Student: The target is bacterial indolepyruvate oxidoreductase subunit beta: MRYVPSRRSRGRNKMTRNLILCGVGGQGILLASTVISNAALRSGYDVKTNEVHGMAQRGGSVVAQIRFGKAVHSPLIKKGTADYMLALEKIEALRYADYMKPDGIVIVARTEIIPVTVSTGMAKYPENVDDLLRGRFENLYMVDGLAIARESGEPRAANVALIGALSNFLPFEENAWEKVLSETVPTKALQANLKAFQKGKRAIGN

The starting minibinder is: MEKIIKKLYEKALKKVAKEFIEDGKKKKINPMPYIIDAAYFNANEIYKKKYGEPIIQDEKINKIVNKIFKKYKKIYEKEKK

Co-folded model of the target and the binder:
């Protein structure tokens, strides 16, 4: 069967889907945006991104926006319309919560990948942050990406583990994910990153 | 302390970039997002091991780090040609 690639999706979901990625600088938002957007492209979707390019948002709150579907006209996500959130930091999930649909899927890193600079002027993490997350999001999944990455042999693959968890809710084929990872991580780290992806996927798919 | 953090990020970025430029020339997707994120991770691990705490990313540090990453991005793009 011939696949005819196009800018427009040929998949089952014809509606545009909105994904927000958030965290702080250095937690892996740039890589996550690259991996997810290319997986969407390889799956035949039209894709627009509004991602951090270069160094503009390093060290503070970082957000990337990915929209994919049959035909996508703008990368910008209107508040209240995001279908998915991948949050590499708990406080950032709360900061961008207004972007989410009430029933949207939220994947949050359970353990900090890199300790957070408090950009709101607060000196400490709120003790009740997990309760705030559970109260704010109907479909919340907290995943220990760092533990999964360490078990997989590459501590820097925590963001890939979280992408794996998110993949359960995205209409992209596993071979698209594997191909994108093989092209974005170094060859000697590929097997550990593939393990982290699969373990992350199983963390909520089972 | 800013000078120490600047040097850590520069060292981490050079090391990670060295590893990945040779491998990345065979890749179809730009490896710079991975290189930047890995350099961030490595610098923080070194700092935490030495000082017992992670790097605090305030606005002053962010400006320093952004300048370093912009400089290296230009070097990478030039060497790719």
């Amino acid at each position: 069967m011939r696949y005819v690639p196009s800018r427009r999706s040929r998949g089952r979901n014809k509606m545009t889907r909105n994904l927000i990625l958030c965290g702080v600088g250095g937690q892996g938002i740039l890589l996550a945006s690259t991996v997810i957007s290319n997986a969407a492209l390889r799956s035949g979707y039209d894709v627009k991104t509004n991602e951090v390019h270069g160094m503009a948002q390093r060290g503070g709150s970082v957000v990337a926006q990915i929209r994919f579907g049959k035909a996508v006209h703008s990368p910008l996500i209107k508040k209240g319309t995001a279908d998915y959130m991948l949050a590499l930091e708990k406080i950032e999930a709360l900061r961008y919560a207004d972007y989410m649909k009430p029933d949207g899927i939220v994947i949050v890193a359970r353990t900090e990948i890199i300790p957070v600079t408090v950009s709101t002027g607060m000196a400490k993490y709120p003790e009740n942050v997990d309760d705030l997350l559970r109260g704010r999001f109907e479909n919340l999944y907290m995943v220990d990406g760092l533990a999964i990455a360490r078990e997989s042999g590459e501590p820097r693959a925590a963001n890939v583990a979280l992408i794996g968890a998110l993949s359960n809710f995205l209409p992209f084929e596993e071979n698209a994910w594997e191909k994108v990872l093989s092209e974005t991580v170094p060859t000697k780290a590929l097997q550990a990153n593939l393990k982290a992806f699969q373990k992350g996927k199983r963390a909520i798919g089972n | 302390m800013e000078k120490i953090i600047k040097k850590l990020y520069e060292k981490a970025l050079k090391k990670v970039a060295k590893e990945f430029i040779e491998d990345g020339k065979k890749k179809k997707i730009n490896p710079m997002p991975y290189i930047i994120d890995a350099a961030y991770f490595n610098a923080n691990e070194i700092y935490k091991k030495k000082y017992g705490e992670p790097i605090i990313q305030d606005e002053k540090i962010n400006k320093i780090v952004n300048k370093i990453f912009k400089k290296y991005k230009k070097i990478y793009e030039k060497e790719k040609k």

All structures and effects of sequence changes here are computed predictions, not measurements.

Does Lys28Ser/Phe41Lys/Asn66Asp in the binder sacrifice binding strength?

Tutor: Yes, predicted strength falls sharply. Ser28 and Asp66 gain hydrogen bonds to the target's Glu183 and His53, but binder Glu19 loses its salt bridge to target Lys188. Phe41 rests against target Pro155 and Arg156, whereas lysine keeps only Arg156, bonding to its backbone. A positive charge beside that arginine may be costly, though the swaps cannot be judged separately.

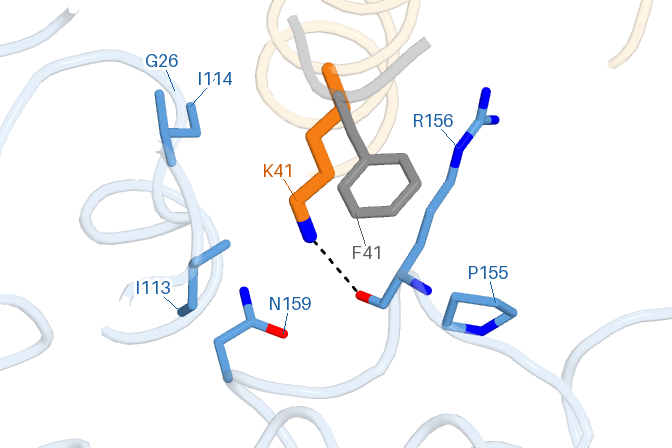
Phe41Lys, with the old side chain gray, the new one orange, and target residues including Pro155 and Arg156 blue. Dashes in these pictures mark polar contacts in a single prediction; the discussion ignores those that don't recur across predictions.

Student: What happens to binding when the starting design carries Glu19Asp/Phe20Trp?

Tutor: It is predicted to deteriorate. In the first helix, the shorter Asp19 keeps the salt bridge to target Lys188 but no longer packs against it. Trp20 extends the ring's contact from target Pro186 to Val185, while binder Pro54 leaves target Pro115. The larger ring may disturb the fit elsewhere.

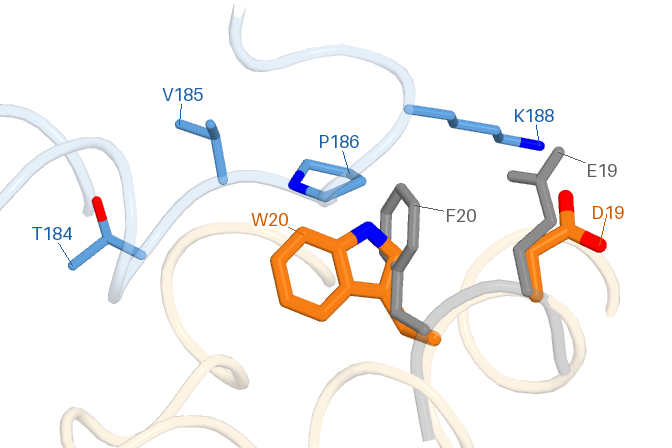
Glu19Asp/Phe20Trp beside target Val185, Pro186 and Lys188.

Student: After Asp37Ser/Phe41Lys, does the binder attach better?

Tutor: No, it is expected to attach far less well. Both swaps sit in the second helix, where Asp37 touches target Gly28 and hydrogen-bonds to the backbone of target Leu31. The variant cannot be placed reliably on the target, so contacts cannot tell us which swap is responsible.

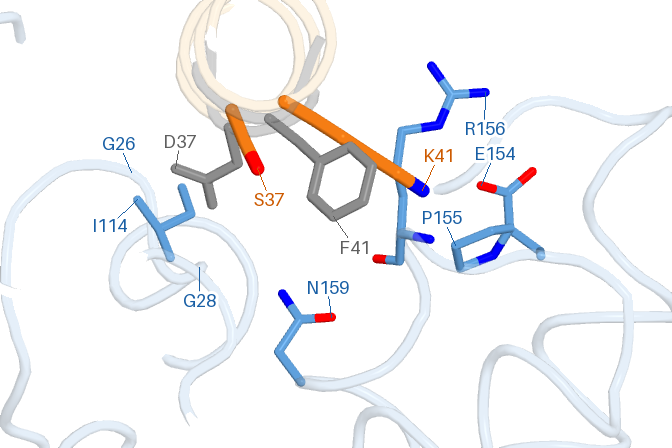
Asp37Ser/Phe41Lys laid onto the earlier design's pose, near target Gly28, Pro155 and Arg156.

Student: Is Ile29Leu/Ile36Leu/Phe41Ile likely to hurt the interaction?

Tutor: Yes, the predicted damage is large. In the starting design, loop residue Ile29 nestles among target Asn38, Val180, Glu183 and Thr184, and Ile36 meets target Leu30. All the replacements remain hydrophobic, which suggests shape matters, but there is no dependable pose to show how.

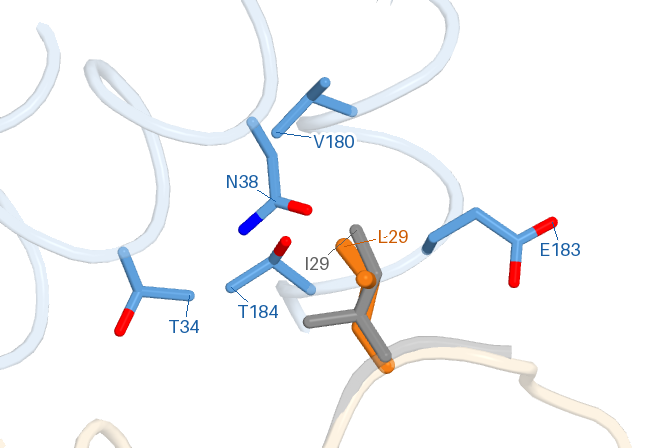
Ile29Leu with target Asn38, Val180, Glu183 and Thr184.

Student: Does Phe20Tyr/Lys27His/Asn66Asp compromise recognition of the target?

Tutor: Yes, modelled recognition suffers. Lys27, in the first helix, hydrogen-bonds to the target backbone at Ser182 and Val185; histidine merely leans on target Thr187, perhaps lacking the reach. Tyr20 gains a hydrogen bond to target Arg156 and Asp66 a salt bridge to target Arg58, but these apparently do not compensate.

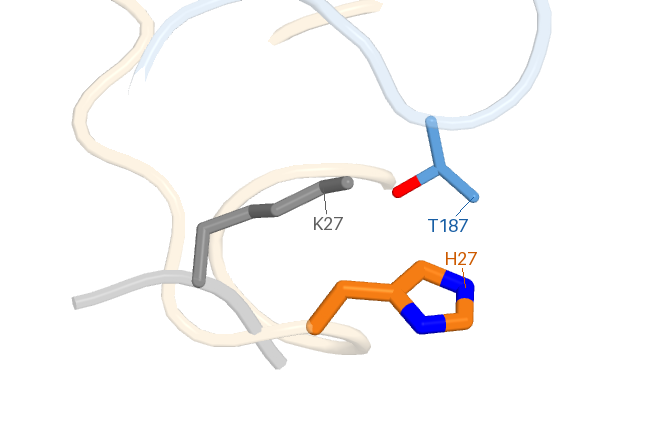
Lys27His beside target Thr187, with the old binder laid onto the new pose.

Student: Does Val16Asp/Pro54Phe/Lys70Met sacrifice strength?

Tutor: Yes, computed strength drops. Asp16 forms a salt bridge with target Arg156, and Phe54, in a loop, reaches target Val118 as well as Pro115. Position 70 has no lasting contact either way. However, the binder shifts and its Ile29 loses much of its packing, which may outweigh the gains.

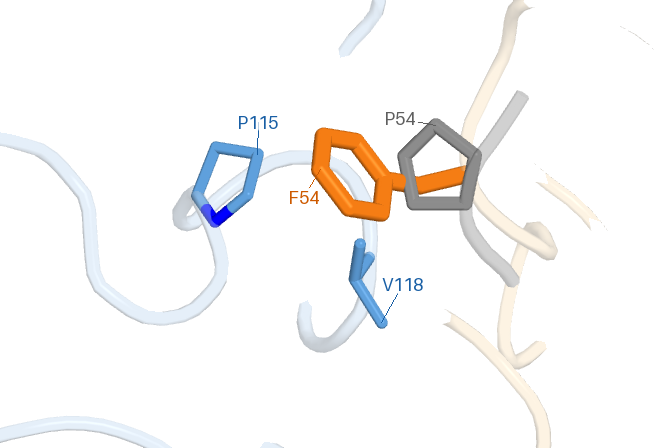
Pro54Phe with target Pro115 and Val118.

Student: What happens to binding with Asp37Asn/Gln57Asp/Asn62Asp?

Tutor: It is predicted to deteriorate greatly. The swaps neutralize position 37 and add negative charges at 57 and 62, which previously only brush the target around Gly59. The resulting pose is too uncertain to explain the loss.

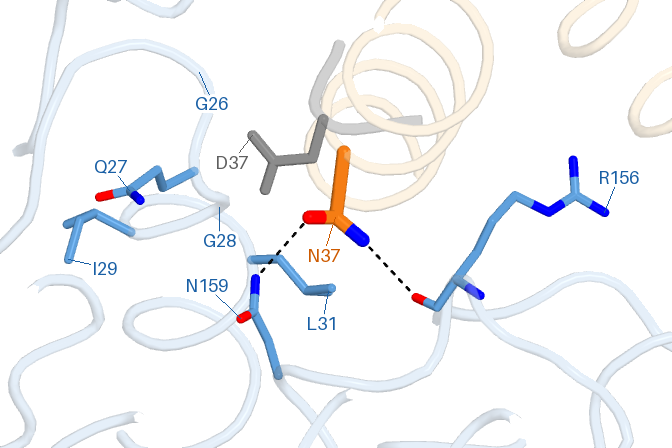
Asp37Asn near target Gly26, Gln27, Gly28 and Leu31.

Student: Does the binder attach better after Phe20Trp/Pro54Leu/Asn66Met?

Tutor: No, it is modelled as attaching less well. Trp20 spreads across target Thr184, Val185 and Pro186, Leu54 adds target Ile114, and Met66 finds no steady partner. Meanwhile, binder Ile29, Tyr34 and Ile36 each lose some packing. Again, tryptophan's local gain comes with losses elsewhere.

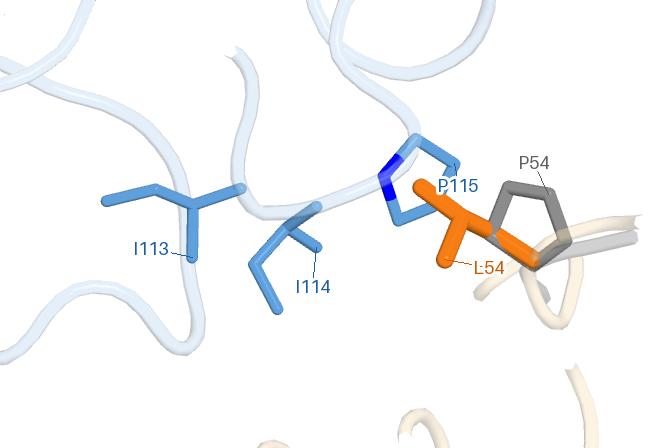
Pro54Leu beside target Ile113, Ile114 and Pro115.

Student: Is Lys28Leu/Phe41Arg/Asn66Asp likely to hurt the interaction?

Tutor: Yes, it is expected to hurt. Leu28 settles against target Glu183, and Asp66 only grazes target His53. Arg41 keeps the phenylalanine's contact with target Arg156 but loses Pro155. As with lysine, repulsion between neighbouring positive charges is a plausible contributor.

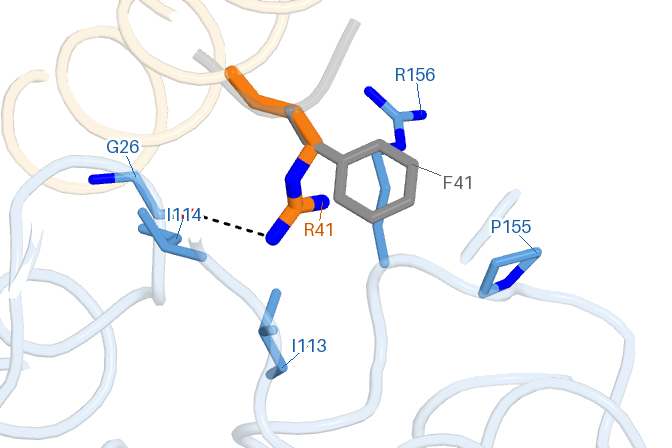
Phe41Arg near target Pro155 and Arg156.

Student: Does Lys27Val/Ala38Asp compromise recognition?

Tutor: Yes, predicted recognition weakens. Asp38 makes a salt bridge with target Arg156, which alanine hardly reaches. But valine's side chain cannot donate hydrogen bonds, so Lys27's links to the target backbone at Ser182 and Val185 disappear. Together with the histidine variant, this suggests position 27 needs a long donor.

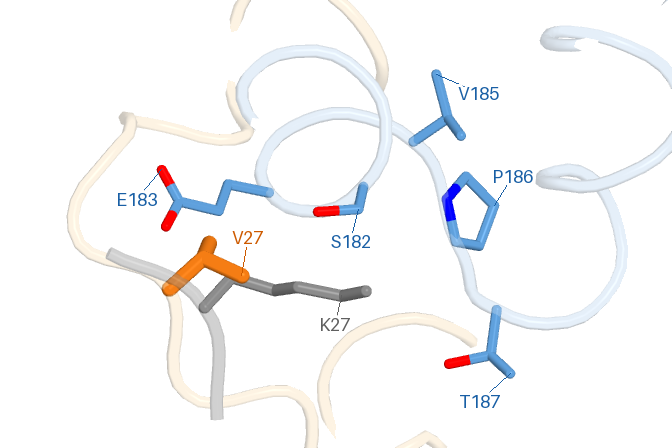
Lys27Val with target Ser182, Glu183 and Val185.

Student: Does Glu19Lys/Asp37Pro/Lys73Ala sacrifice strength?

Tutor: Yes, modelled strength declines. The binder docks differently: Lys19 meets target Ser119 in place of the Lys188 salt bridge, and Ala73 skims target Met55 and Arg58. Pro37 gives up the aspartate's bond to target Leu31 and lies against target Val24, Glu89, Ile91 and Glu92. Either the charge reversal or a proline within a helix could encourage that move.

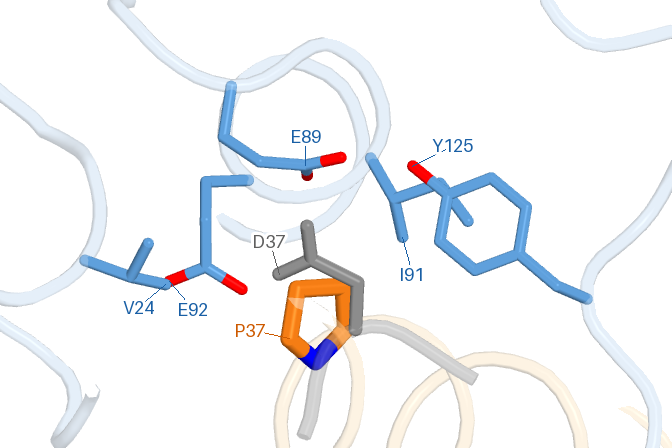
Asp37Pro near target Val24, Glu89, Ile91 and Glu92, with the old binder laid onto the new pose.

Student: What happens to binding with Pro31Leu/Ile36Glu/Asp37Ser?

Tutor: It is predicted to improve greatly, making this the best design so far. In a shifted pose, binder Leu31 covers target Val185 and Pro186, where proline had no stable contact. Glu36 reaches target Gly26, and Ser37 trades the aspartate's contacts for hydrogen bonds to target Asn159 and the Gln27 backbone. Binder Tyr40 also gains target Val24 and Gln27. Small serine may let the helix settle against this glycine-rich loop, but it fared badly alongside Phe41Lys, so the credit belongs to the combination. All three swaps carry forward.

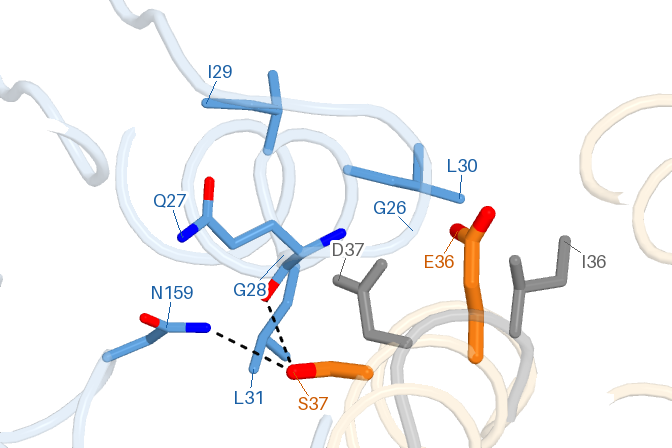
Ile36Glu/Asp37Ser with target Gly26, Gln27, Leu30 and Asn159.

Student: Does that design attach better after Lys25Gly/Asn42Tyr/Asn66Asp?

Tutor: No, it is expected to attach much less well. Where the asparagines made only glancing contacts, Tyr42 hydrogen-bonds to target Arg156 and Asp66 pairs with target Arg58. But the pose shifts, pulling binder Leu31 off target Val185 and Pro186, and Glu36 off target Gly26. Position 25 stays out of the interface, though glycine might loosen its helix.

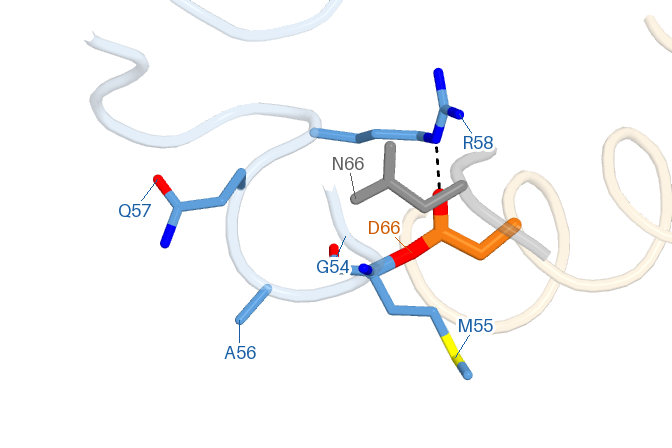
Asn66Asp beside target Gln57 and Arg58.

Student: Is Gly24Ala/Lys27Arg likely to hurt the interaction?

Tutor: No, it is predicted to help, and this becomes the best design so far. In the current pose, Lys27 hydrogen-bonds to target Thr187 and the Ser182 backbone. Arginine keeps those bonds, regains the target's Val185 backbone and packs against Thr187, plausibly because its broad tip can span several acceptors. Ala24, like glycine, has no steady target contact, but may stabilize the helix. Both swaps are kept.

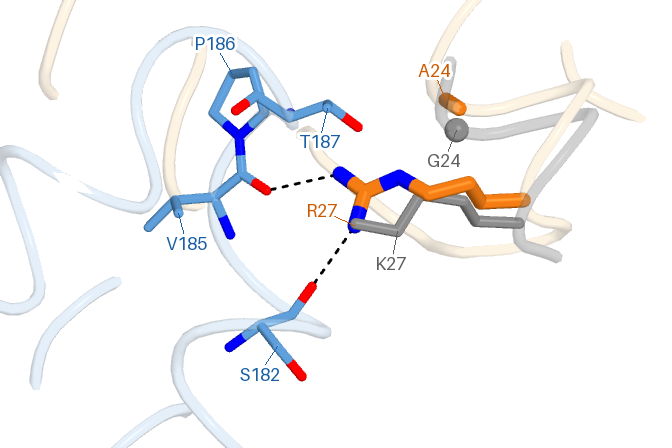
Gly24Ala/Lys27Arg with target Ser182, Val185 and Thr187.

Student: Does Arg27Lys/Leu31Ile compromise recognition?

Tutor: Yes, computed recognition suffers severely. Lys27 retains arginine's hydrogen-bond partners, so those do not explain it. Ile31 moves from target Val185 and Pro186 to Thr184, while binder Glu36, Ser37 and Tyr40 lose contacts with the target's glycine-rich loop. Isoleucine's branching near the backbone may reseat the helix, though that swap is not isolated.

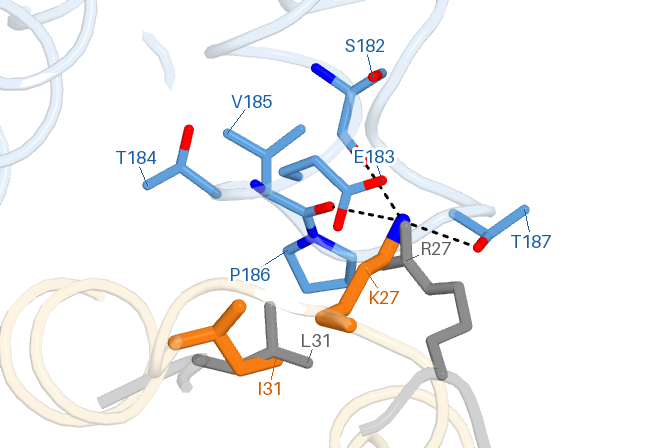
Arg27Lys/Leu31Ile along target Ser182 through Thr187.

Student: Does Ile29Val/Ala38Leu/Phe69Asp sacrifice strength?

Tutor: Yes, a great deal of predicted strength is lost. Val29 and Leu38 keep their predecessors' target partners, Glu183 and Arg156. In the third helix, however, Phe69 lies over target Gly25 and Gly26, and aspartate abandons that contact. A flat ring probably suits the exposed backbone of glycines better than a short, charged group. Binder Ser37 also loses its bond to target Gln27.

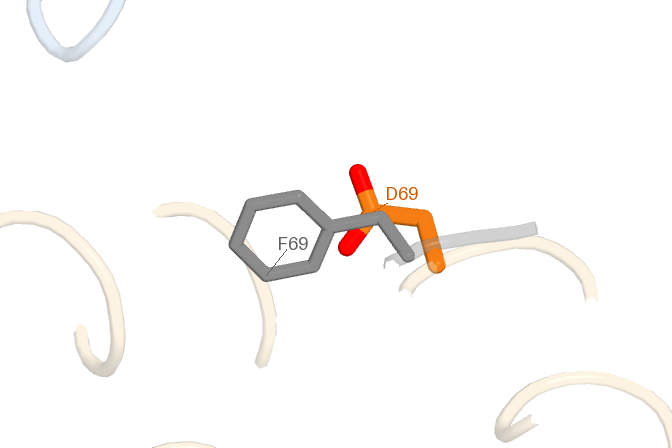
Phe69Asp, with the old binder laid onto the new pose and no target residue close enough to draw.

Student: What happens to binding with Phe41Lys/Glu53Asn/Glu59Asn?

Tutor: It is expected to deteriorate sharply. Phe41 now packs against target Leu146, Pro155 and Arg156, a patch that lysine scarcely touches. Binder positions 53 and 59 are marginal before and after. Glu36 and Ser37 also lose contacts with the target's glycine-rich loop, so the disturbance extends beyond the swaps.

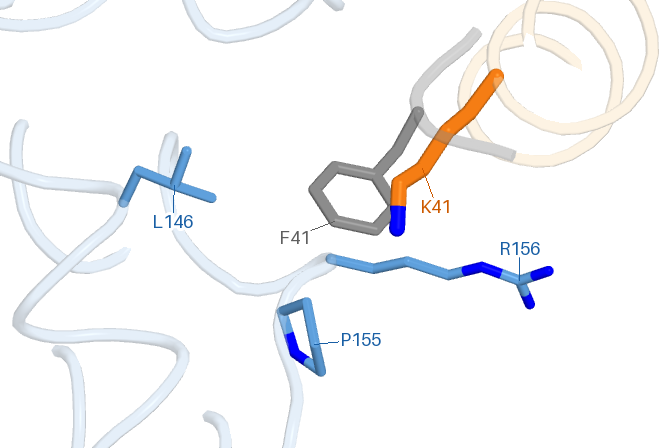
Phe41Lys with target Leu146, Pro155 and Arg156.

Student: Does the binder attach better after Leu31Ala/Phe41Asp?

Tutor: No, predicted attachment is about as before, so the swaps are not kept. Ala31 holds target Pro186 but loses Val185, and Asp41 only grazes target Pro155 and Arg156. Binder Glu19 gains a salt bridge to that arginine and Phe20 packs against it, perhaps compensating. So the ring at 41 is dispensable in this combination, and a negative charge may suit the site better than a positive one.

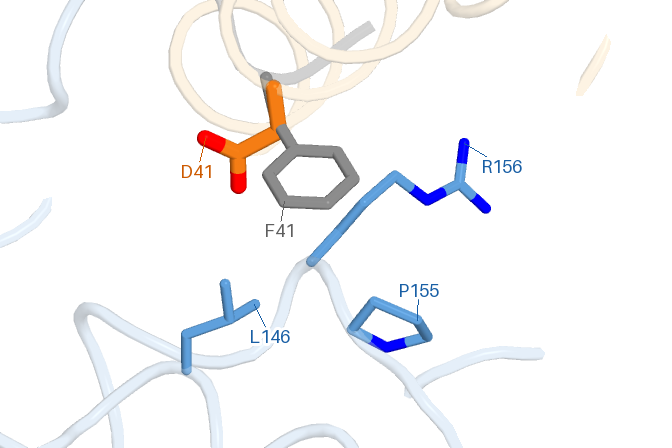
Phe41Asp with target Leu146, Pro155 and Arg156.

Student: Which design is best overall?

Tutor: The one carrying Gly24Ala/Lys27Arg/Pro31Leu/Ile36Glu/Asp37Ser. Its interface is modelled confidently, and it is predicted to bind far better than the start: MEKIIKKLYEKALKKVAKEFIEDAKKRKINLMPYIESAAYFNANEIYKKKYGEPIIQDEKINKIVNKIFKKYKKIYEKEKK

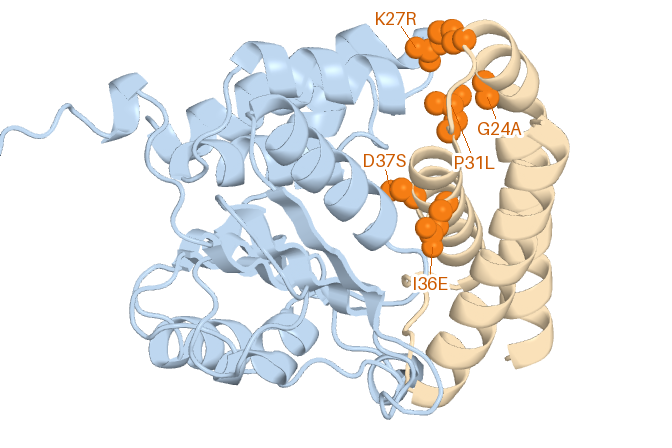
The final complex, with the target pale blue, the binder pale orange, and side chains that differ from the start as orange spheres.

Student: What does this target want from a binder?

Tutor: The predictions favor holding two regions at once. Along target Ser182 to Thr187, they favor a long hydrogen-bond donor at binder position 27, best seen as arginine paired with Ala24. Binder Asp23 bonds to target Thr187, while Phe20, Leu31 and Tyr34 provide hydrophobic cover around target Pro186.

At the target's glycine-rich loop, Val24 to Gly28, they favor small, polar Ser37 together with Glu36 and the rings of Tyr40 and Phe69, supported by binder Gln57 and Asn62 bonding to the target backbone. Nearby, Phe41 suits the patch at target Pro155 and Arg156, although aspartate is tolerated alongside Ala31.

The predictions argue against positive charge at binder position 41, shorter side chains at 27, tryptophan at 20 and aspartate at 69, though each lesson comes from combined swaps. New salt bridges repeatedly fail to rescue variants that give up existing packing or backbone hydrogen bonds.